Biochemist: We have a 94-residue minibinder against a bacterial MmcQ-like protein.

The target is: MNAEQAQAYCLKRPDATMDFPFVPDVPVFKIKGKMFGLLGQCSENGKELGTEYAGCHFLNLKCDPDEAIMLRDIFPEVKAAYHMSKTHWISVVLIDSMPEKEIERLIDRSFALVVKSLKKTERLQLELKYPHEQLYR

The starting binder is: PSLEDLIKELKKAAKEGASMEELYKLIKKIFIKLDEKDDKELQGIVIKELKNIVLGVTFDEEDAKEVLIYAQNAAKDENGGEMKIKVEEILLNQ

Structure prediction before any mutation:
């Protein structure tokens, strides 16, 4: 999955929006104004996620703390989040060795976690509009 | 500009409906100045105030905290990769 595909997948989430709250070249994906994804790019020196990933795009995603620890152990492409809290967020390097279906699963889980954390009224509005399995994949 | 001047500017910008990008740029400058003072009590006071200002824009406490963490890490990168202030730890202790 490349950066364009990752952005398209995030924006296909129910009622997902995109803005640029930090810098113009880092899209942030939101549901009801709450962040569930951030698409960045590693510099030429790889200071962000390691020299092996210099120039690579990455996706910051919300993750359960216990799962985040496990994913970082299983996948070299999954790192403690760049610039965001490392307890609740991961960075996923968008490289061919990272399975596309796993990236999609992690995007879906981040979206679901954020929807579950919304104010009850906002969450119920989404649940009335979309099937449960579209919100909580 | 002093730390106090930057905080006043941030409050004014937030009250006037400035974009998050504009607020973020001021917050980075504030963290650089705050780190220079190396005063842990002042750090706690300022970070709590910044969180409340950003919360008025995000309307979500966790997102407000993530904005501050992101800004501090970006300010650290701009400041030669070194900062003593630990914004995430301070937020966890509040």
């Amino acid at each position: 999955m490349n950066a364009e595909q990752a952005q398209a997948y995030c924006l296909k989430r129910p009622d997902a929006t995109m803005d640029f709250p930090f810098v113009p070249d880092v899209p942030v994906f939101k549901i009801k104004g709450k962040m569930f994804g951030l698409l960045g790019q590693c510099s030429e020196n790889g200071k962000e996620l390691g020299t092996e990933y210099a120039g690579c795009h990455f996706l910051n995603l919300k993750c359960d703390p216990d799962e985040a620890i496990m994913l970082r152990d299983i996948f070299p492409e999954v790192k403690a989040a760049y610039h965001m809290s490392k307890t609740h967020w991961i960075s996923v390097v968008l490289i061919d060795s990272m399975p596309e279906k796993e990236i999609e699963r992690l995007i879906d889980r981040s979206f679901a976690l954020v929807v579950k954390s919304l104010k009850k009224t906002e969450r119920l509005q989404l649940e009335l509009k979309y099937p449960h399995e579209q919100l909580y994949r | 500009p002093s730390l106090e001047d930057l905080i006043k500017e941030l409050k004014k910008a937030a009250k006037e409906g400035a974009s998050m990008e504009e607020l973020y740029k001021l917050i980075k400058k504030i963290f650089i100045k705050l780190d220079e003072k190396d005063d842990k009590e002042l750090q706690g006071i300022v970070i709590k105030e910044l969180k409340n200002i950003v919360l008025g824009v995000t309307f979500d406490e966790e997102d407000a905290k993530e904005v501050l963490i992101y800004a501090q890490n970006a300010a650290k990168d701009e400041n030669g990769g070194e900062m003593k202030i630990k914004v995430e730890e301070i937020l966890l202790n509040q």

How does it sit?

Structural biologist: All structures and outcomes here are computed, with nothing measured at the bench. The binder's fourth helix lies across target F22, M35, L38 and the loop from Y82 to S85. Its second helix meets target P21 and F22, its acidic D60 and E62 pair with target K34 and K62, and its fifth helix reaches target S85.

Biochemist: What does Y24K do in the second helix?

Structural biologist: It ranks worse than the start. The tyrosine rests against target F22, and with lysine the binder has no reliable placement. A flexible, charged side chain is probably a poor partner for that ring.

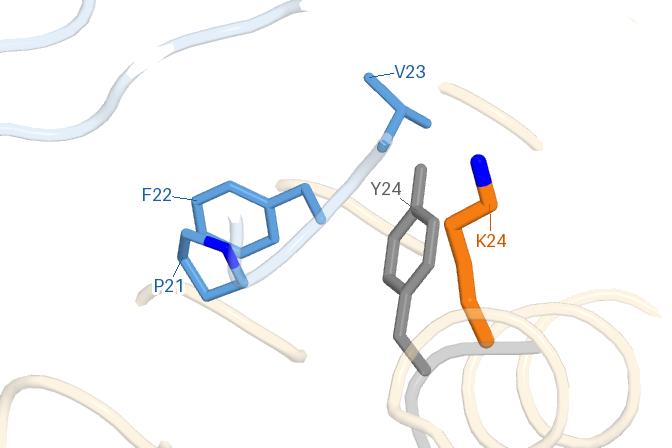
Y24K beside target P21, F22 and V23, with the old side chain gray, the new one orange and target residues blue. These views use one predicted model apiece and draw its polar contacts as dashes; the text counts only contacts that most of the models share.

Biochemist: And A74V, in the fourth helix?

Structural biologist: That swap is predicted to impair binding. Alanine only grazes target H83, and the mutant finds no convincing pose. Branched valine may crowd the spot or suit the helix less well.

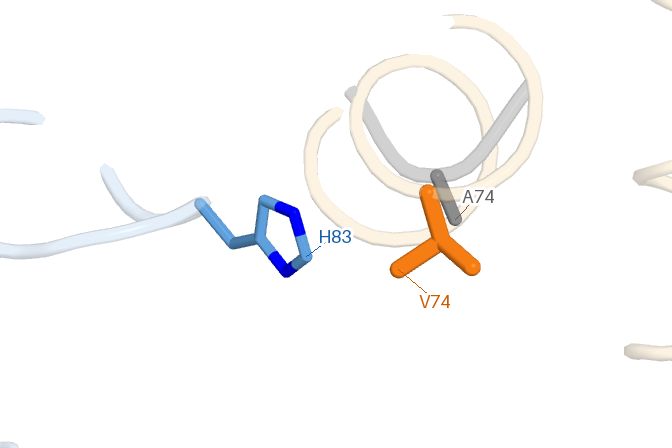
A74V beside target H83.

Biochemist: What about E21Q in the second helix with N73E in the fourth?

Structural biologist: The modelled interaction gets stronger, making this the current lead. Binder Q21 keeps the backbone hydrogen bond to target P21, adds a bond to the backbone of F20, and settles against P21 and F22. Unlike glutamate, its side chain can donate a hydrogen bond. Binder E73 still touches target H83 but loses asparagine's bond to that backbone. This mutant alone cannot separate the two effects.

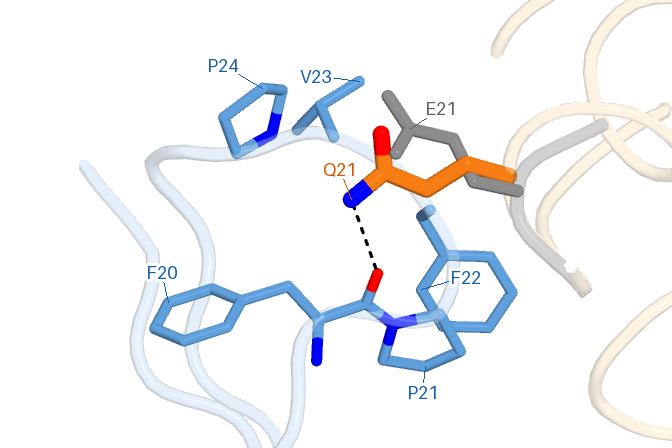
E21Q with the target stretch from F20 to P24.

Biochemist: What if E73N puts the asparagine back?

Structural biologist: The ranking is essentially unchanged. The bond to the target H83 backbone returns, while binder Q21 gains contact with target V23 and binder I69 loses target S85. This points to E21Q as the source of the earlier gain. The current lead keeps Q21 and E73.

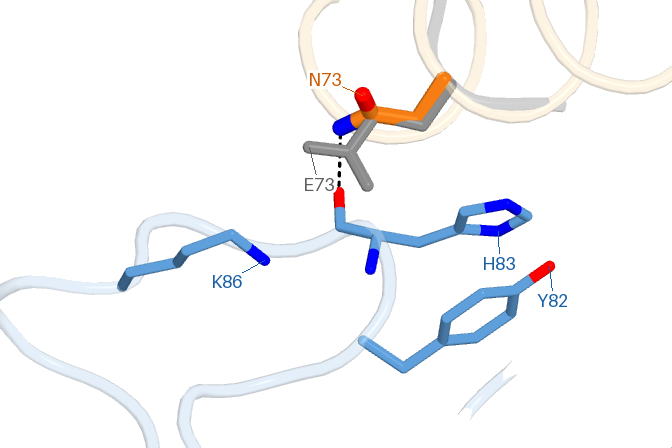
E73N near target Y82, H83 and K86.

Biochemist: How does E88D fare in the fifth helix?

Structural biologist: It ranks worse than the current lead. Glutamate touches and hydrogen-bonds to target S85, whereas aspartate makes no lasting contact. The charge is the same, so the shorter reach is the likely problem.

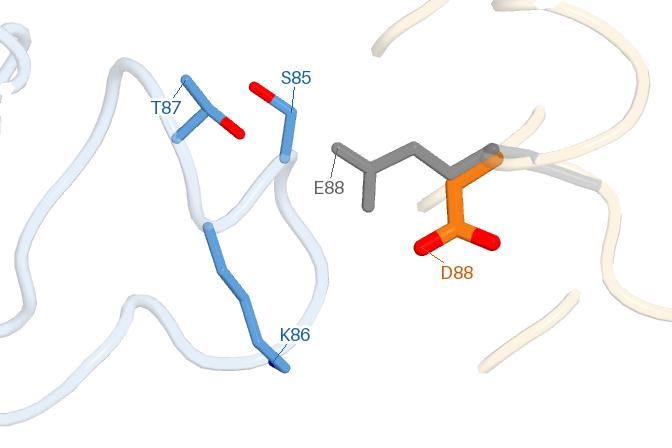
E88D near target S85, K86 and T87.

Biochemist: And F59N, in the loop before the fourth helix?

Structural biologist: It is predicted to improve binding greatly, and joins the current lead. Both residues merely brush target K119, so the contacts don't explain the gain. Asparagine may favor the loop's shape or tolerate solvent better than phenylalanine.

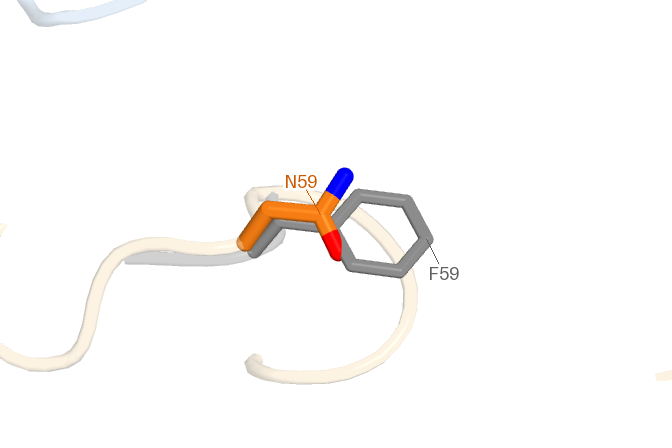
F59N, with no target residue near enough to draw.

Biochemist: Suppose V67A in the fourth helix comes with E88R in the fifth?

Structural biologist: That mutant ranks far worse and cannot be placed with confidence. In the current lead, valine meets target F22 and glutamate bonds to target S85. Alanine offers less hydrophobic surface and arginine reverses a charge, so either or both could be responsible.

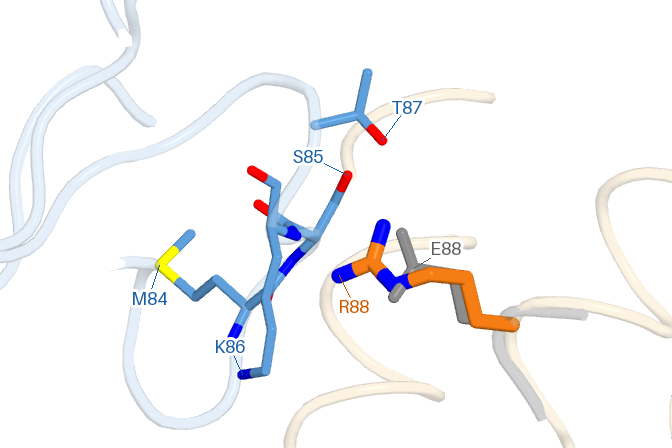
E88R near target M84, S85, K86 and T87, with the mutant laid onto the earlier design's pose.

Biochemist: What happens with Y70Q, midway along the fourth helix?

Structural biologist: The modelled interaction gets much weaker. Tyrosine fits against target F22, L38 and H83, with a backbone hydrogen bond to H83. Glutamine loses that bond and the L38 contact, and binder E73 loses a salt bridge to target K86. This largely hydrophobic patch seems to need a broad ring.

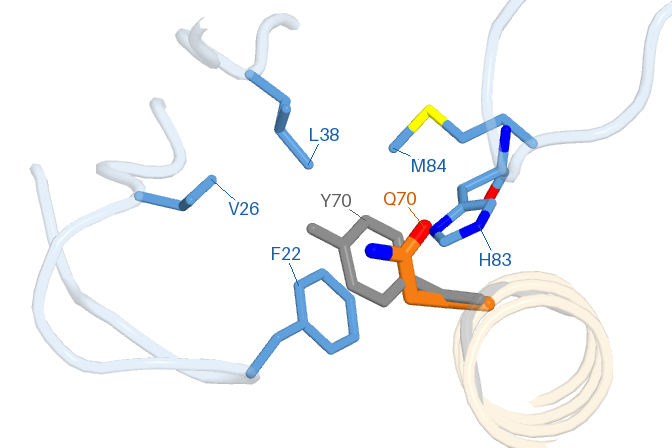
Y70Q among target F22, V26, L38, H83 and M84.

Biochemist: And next door, I69S?

Structural biologist: It ranks far worse. Isoleucine lies against target M84 and S85, while serine only skims that loop. A small polar group probably cannot replace the nonpolar packing against methionine.

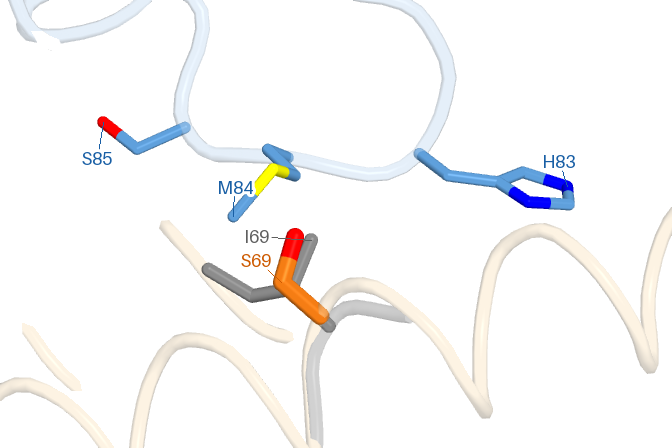
I69S beside target H83, M84 and S85.

Biochemist: What does Y70F do?

Structural biologist: It is predicted to impair binding, though less than glutamine does. Phenylalanine preserves the contacts with target F22, L38 and H83, including the backbone bond. Elsewhere, binder D77 gains a salt bridge to target K47, but binder E62 stops packing against target K34, and binder E73 loses bonds to target H83 and K86. The ring apparently does much of the work, with the hydroxyl perhaps helping indirectly.

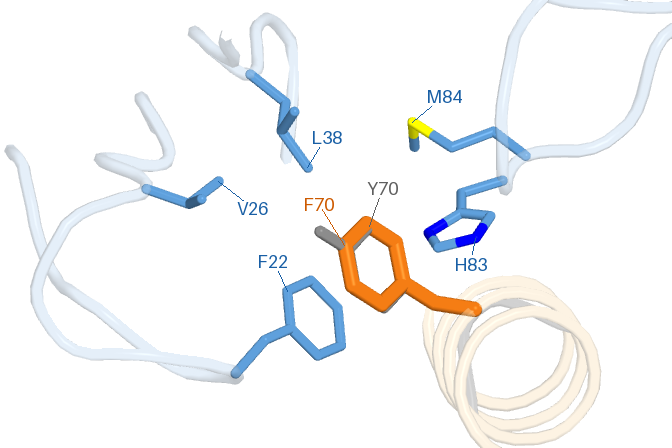
Y70F among target F22, V26, L38, H83 and M84.

Biochemist: Back in the second helix, how about Q21Y?

Structural biologist: The modelled interaction becomes far weaker, and no dependable pose emerges. Glutamine nestles along the target loop from F20 to V23 and bonds to its backbone. Tyrosine may be too bulky and rigid to do likewise.

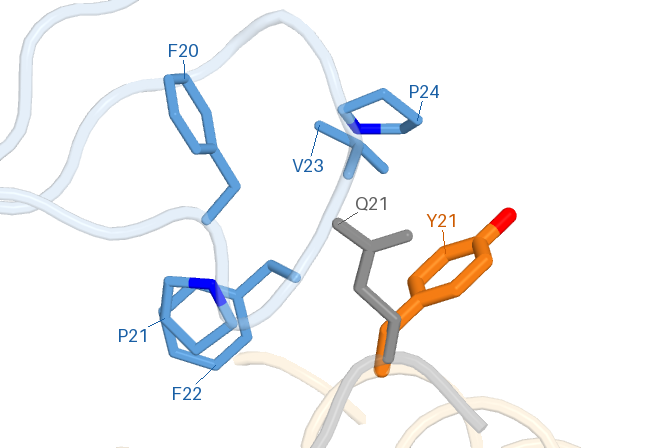
Q21Y with target F20 through P24.

Biochemist: And Q21I?

Structural biologist: This also ranks far worse. Only the backbone bond to target P21 survives, without the bond to F20 or the packing along P21, F22 and V23. Taken with glutamate and tyrosine, it suggests this site prefers a slender, neutral hydrogen-bond donor.

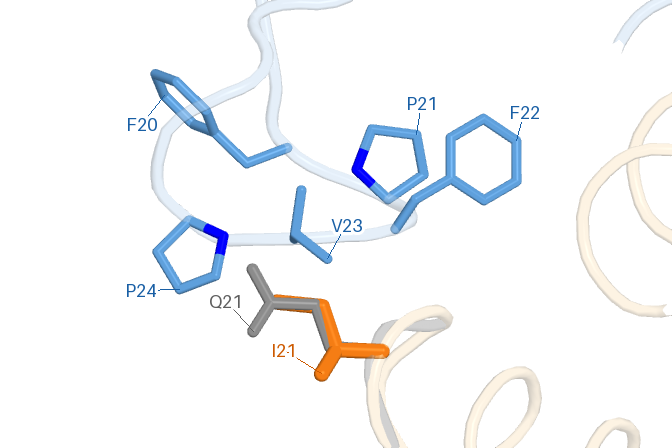
Q21I with target F20 through P24.

Biochemist: What about D63E, early in the fourth helix?

Structural biologist: It ranks better and becomes the current lead. Both acids touch target K34 and M35 and bond to the M35 backbone. Binder N59 gains a backbone hydrogen bond with target K119, while binder E66 gives up its contacts with target M84 and S85. The extra length may let the binder seat more comfortably, though the contacts don't settle the cause.

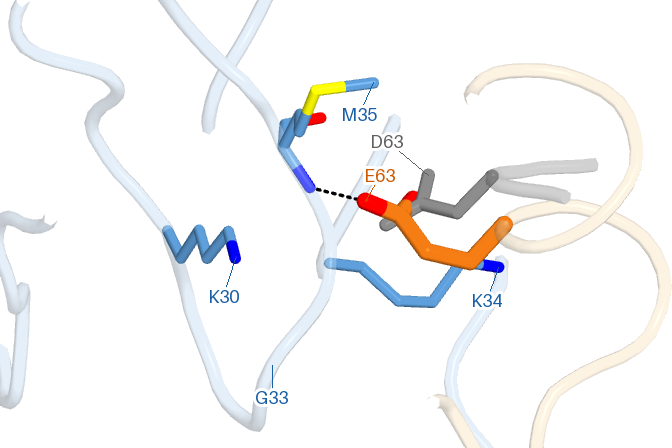
D63E beside target K30, G33, K34 and M35.

Biochemist: How do E63I and V67W fare together in that helix?

Structural biologist: They are predicted to impair binding severely, leaving the pose uncertain. Isoleucine cannot make glutamate's side-chain bond to the target M35 backbone, and tryptophan may overfill valine's place against target F22. Neither swap can be singled out.

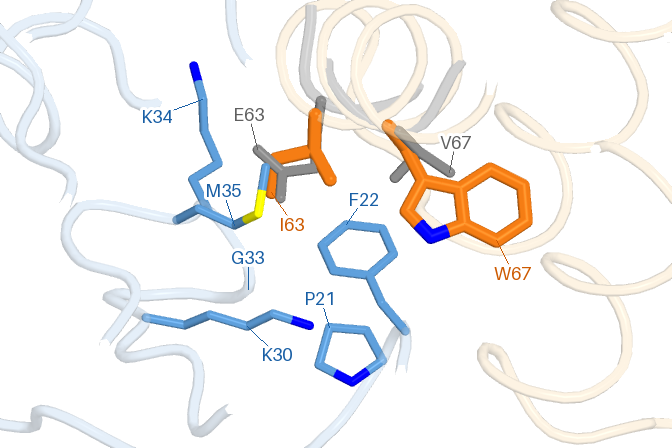
E63I and V67W near target F22, K34 and M35, with the mutant laid onto the earlier design's pose.

Biochemist: And E66V, in the same helix?

Structural biologist: The modelled interaction weakens. Glutamate touches target M35 and W89 and hydrogen-bonds to W89, whereas valine meets M35 and L38 in a shifted pose. New contacts form elsewhere, but the losses include binder D60's salt bridge to target K34 and binder N59's bond to target K119. Nonpolar packing seems not to compensate for the polar anchor.

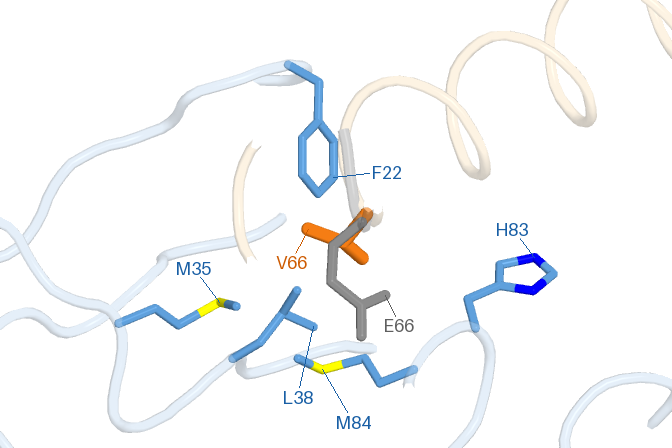
E66V near target F22, M35 and L38, with the old binder laid onto the new pose.

Biochemist: What does E62A do, near the start of that helix?

Structural biologist: It ranks worse. In the current lead this glutamate forms a salt bridge with target K34, and alanine holds no consistent contact. Losing the charge pair is the likely cost.

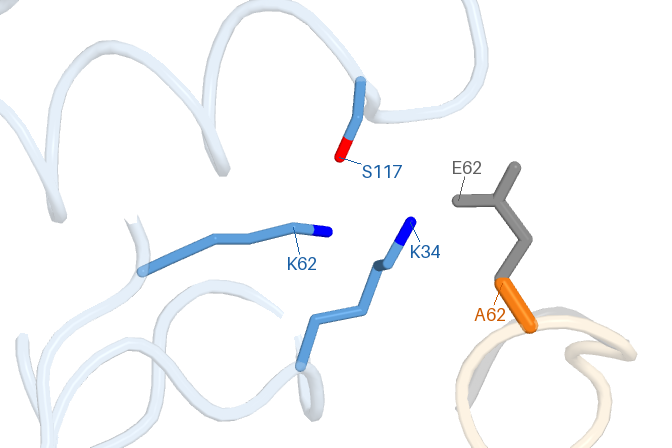
E62A near target K34, K62 and S117.

Biochemist: And D77E, toward its other end?

Structural biologist: Predicted binding stays about level. Glutamate retains the hydrogen bonds to target Y82 and H83, leans against both, and adds a salt bridge to target K47. The extra contacts bring no clear benefit, perhaps because a longer side chain costs more to hold still. The current lead keeps D77.

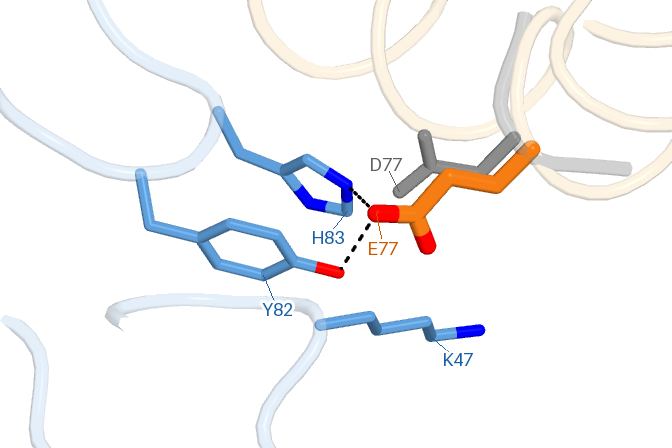
D77E beside target K47, Y82 and H83.

Biochemist: Which design ranks best overall?

Structural biologist: The one carrying E21Q, F59N, D63E and N73E. It ranks far better than the start, and its interface is confidently predicted.

Its sequence is: PSLEDLIKELKKAAKEGASMQELYKLIKKIFIKLDEKDDKELQGIVIKELKNIVLGVTNDEEEAKEVLIYAQEAAKDENGGEMKIKVEEILLNQ

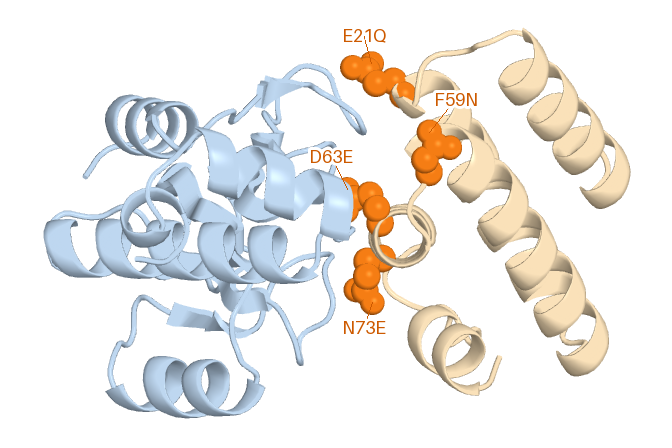
The final complex, with the target pale blue, the binder pale orange and side chains that differ from the start as orange spheres.

Biochemist: So what does this target want from a binder?

Structural biologist: The predictions favor a hydrophobic center edged with polar groups of suitable reach. Binder Y24 and Y70 cover target F22, with Y70 extending to target L38 and H83, and binder I69 supplies nonpolar bulk against target M84. Binder V67 also meets target F22, though its evidence comes only from paired swaps.

Around that center, they favor glutamine at binder position 21 for the target F20 backbone, and glutamates at 62, 63, 66 and 88 for target K34, the M35 backbone, W89 and S85, respectively. Asparagine is strongly preferred to phenylalanine at binder position 59, for reasons the contacts leave open. Position 73 accepts asparagine or glutamate, and 77 either acid.

They disfavor polar replacements at binder positions 24, 69 and 70, removing the hydroxyl at 70, aromatic or branched hydrophobic residues at 21, valine at 74, and shortening the glutamates at 62, 63, 66 and 88.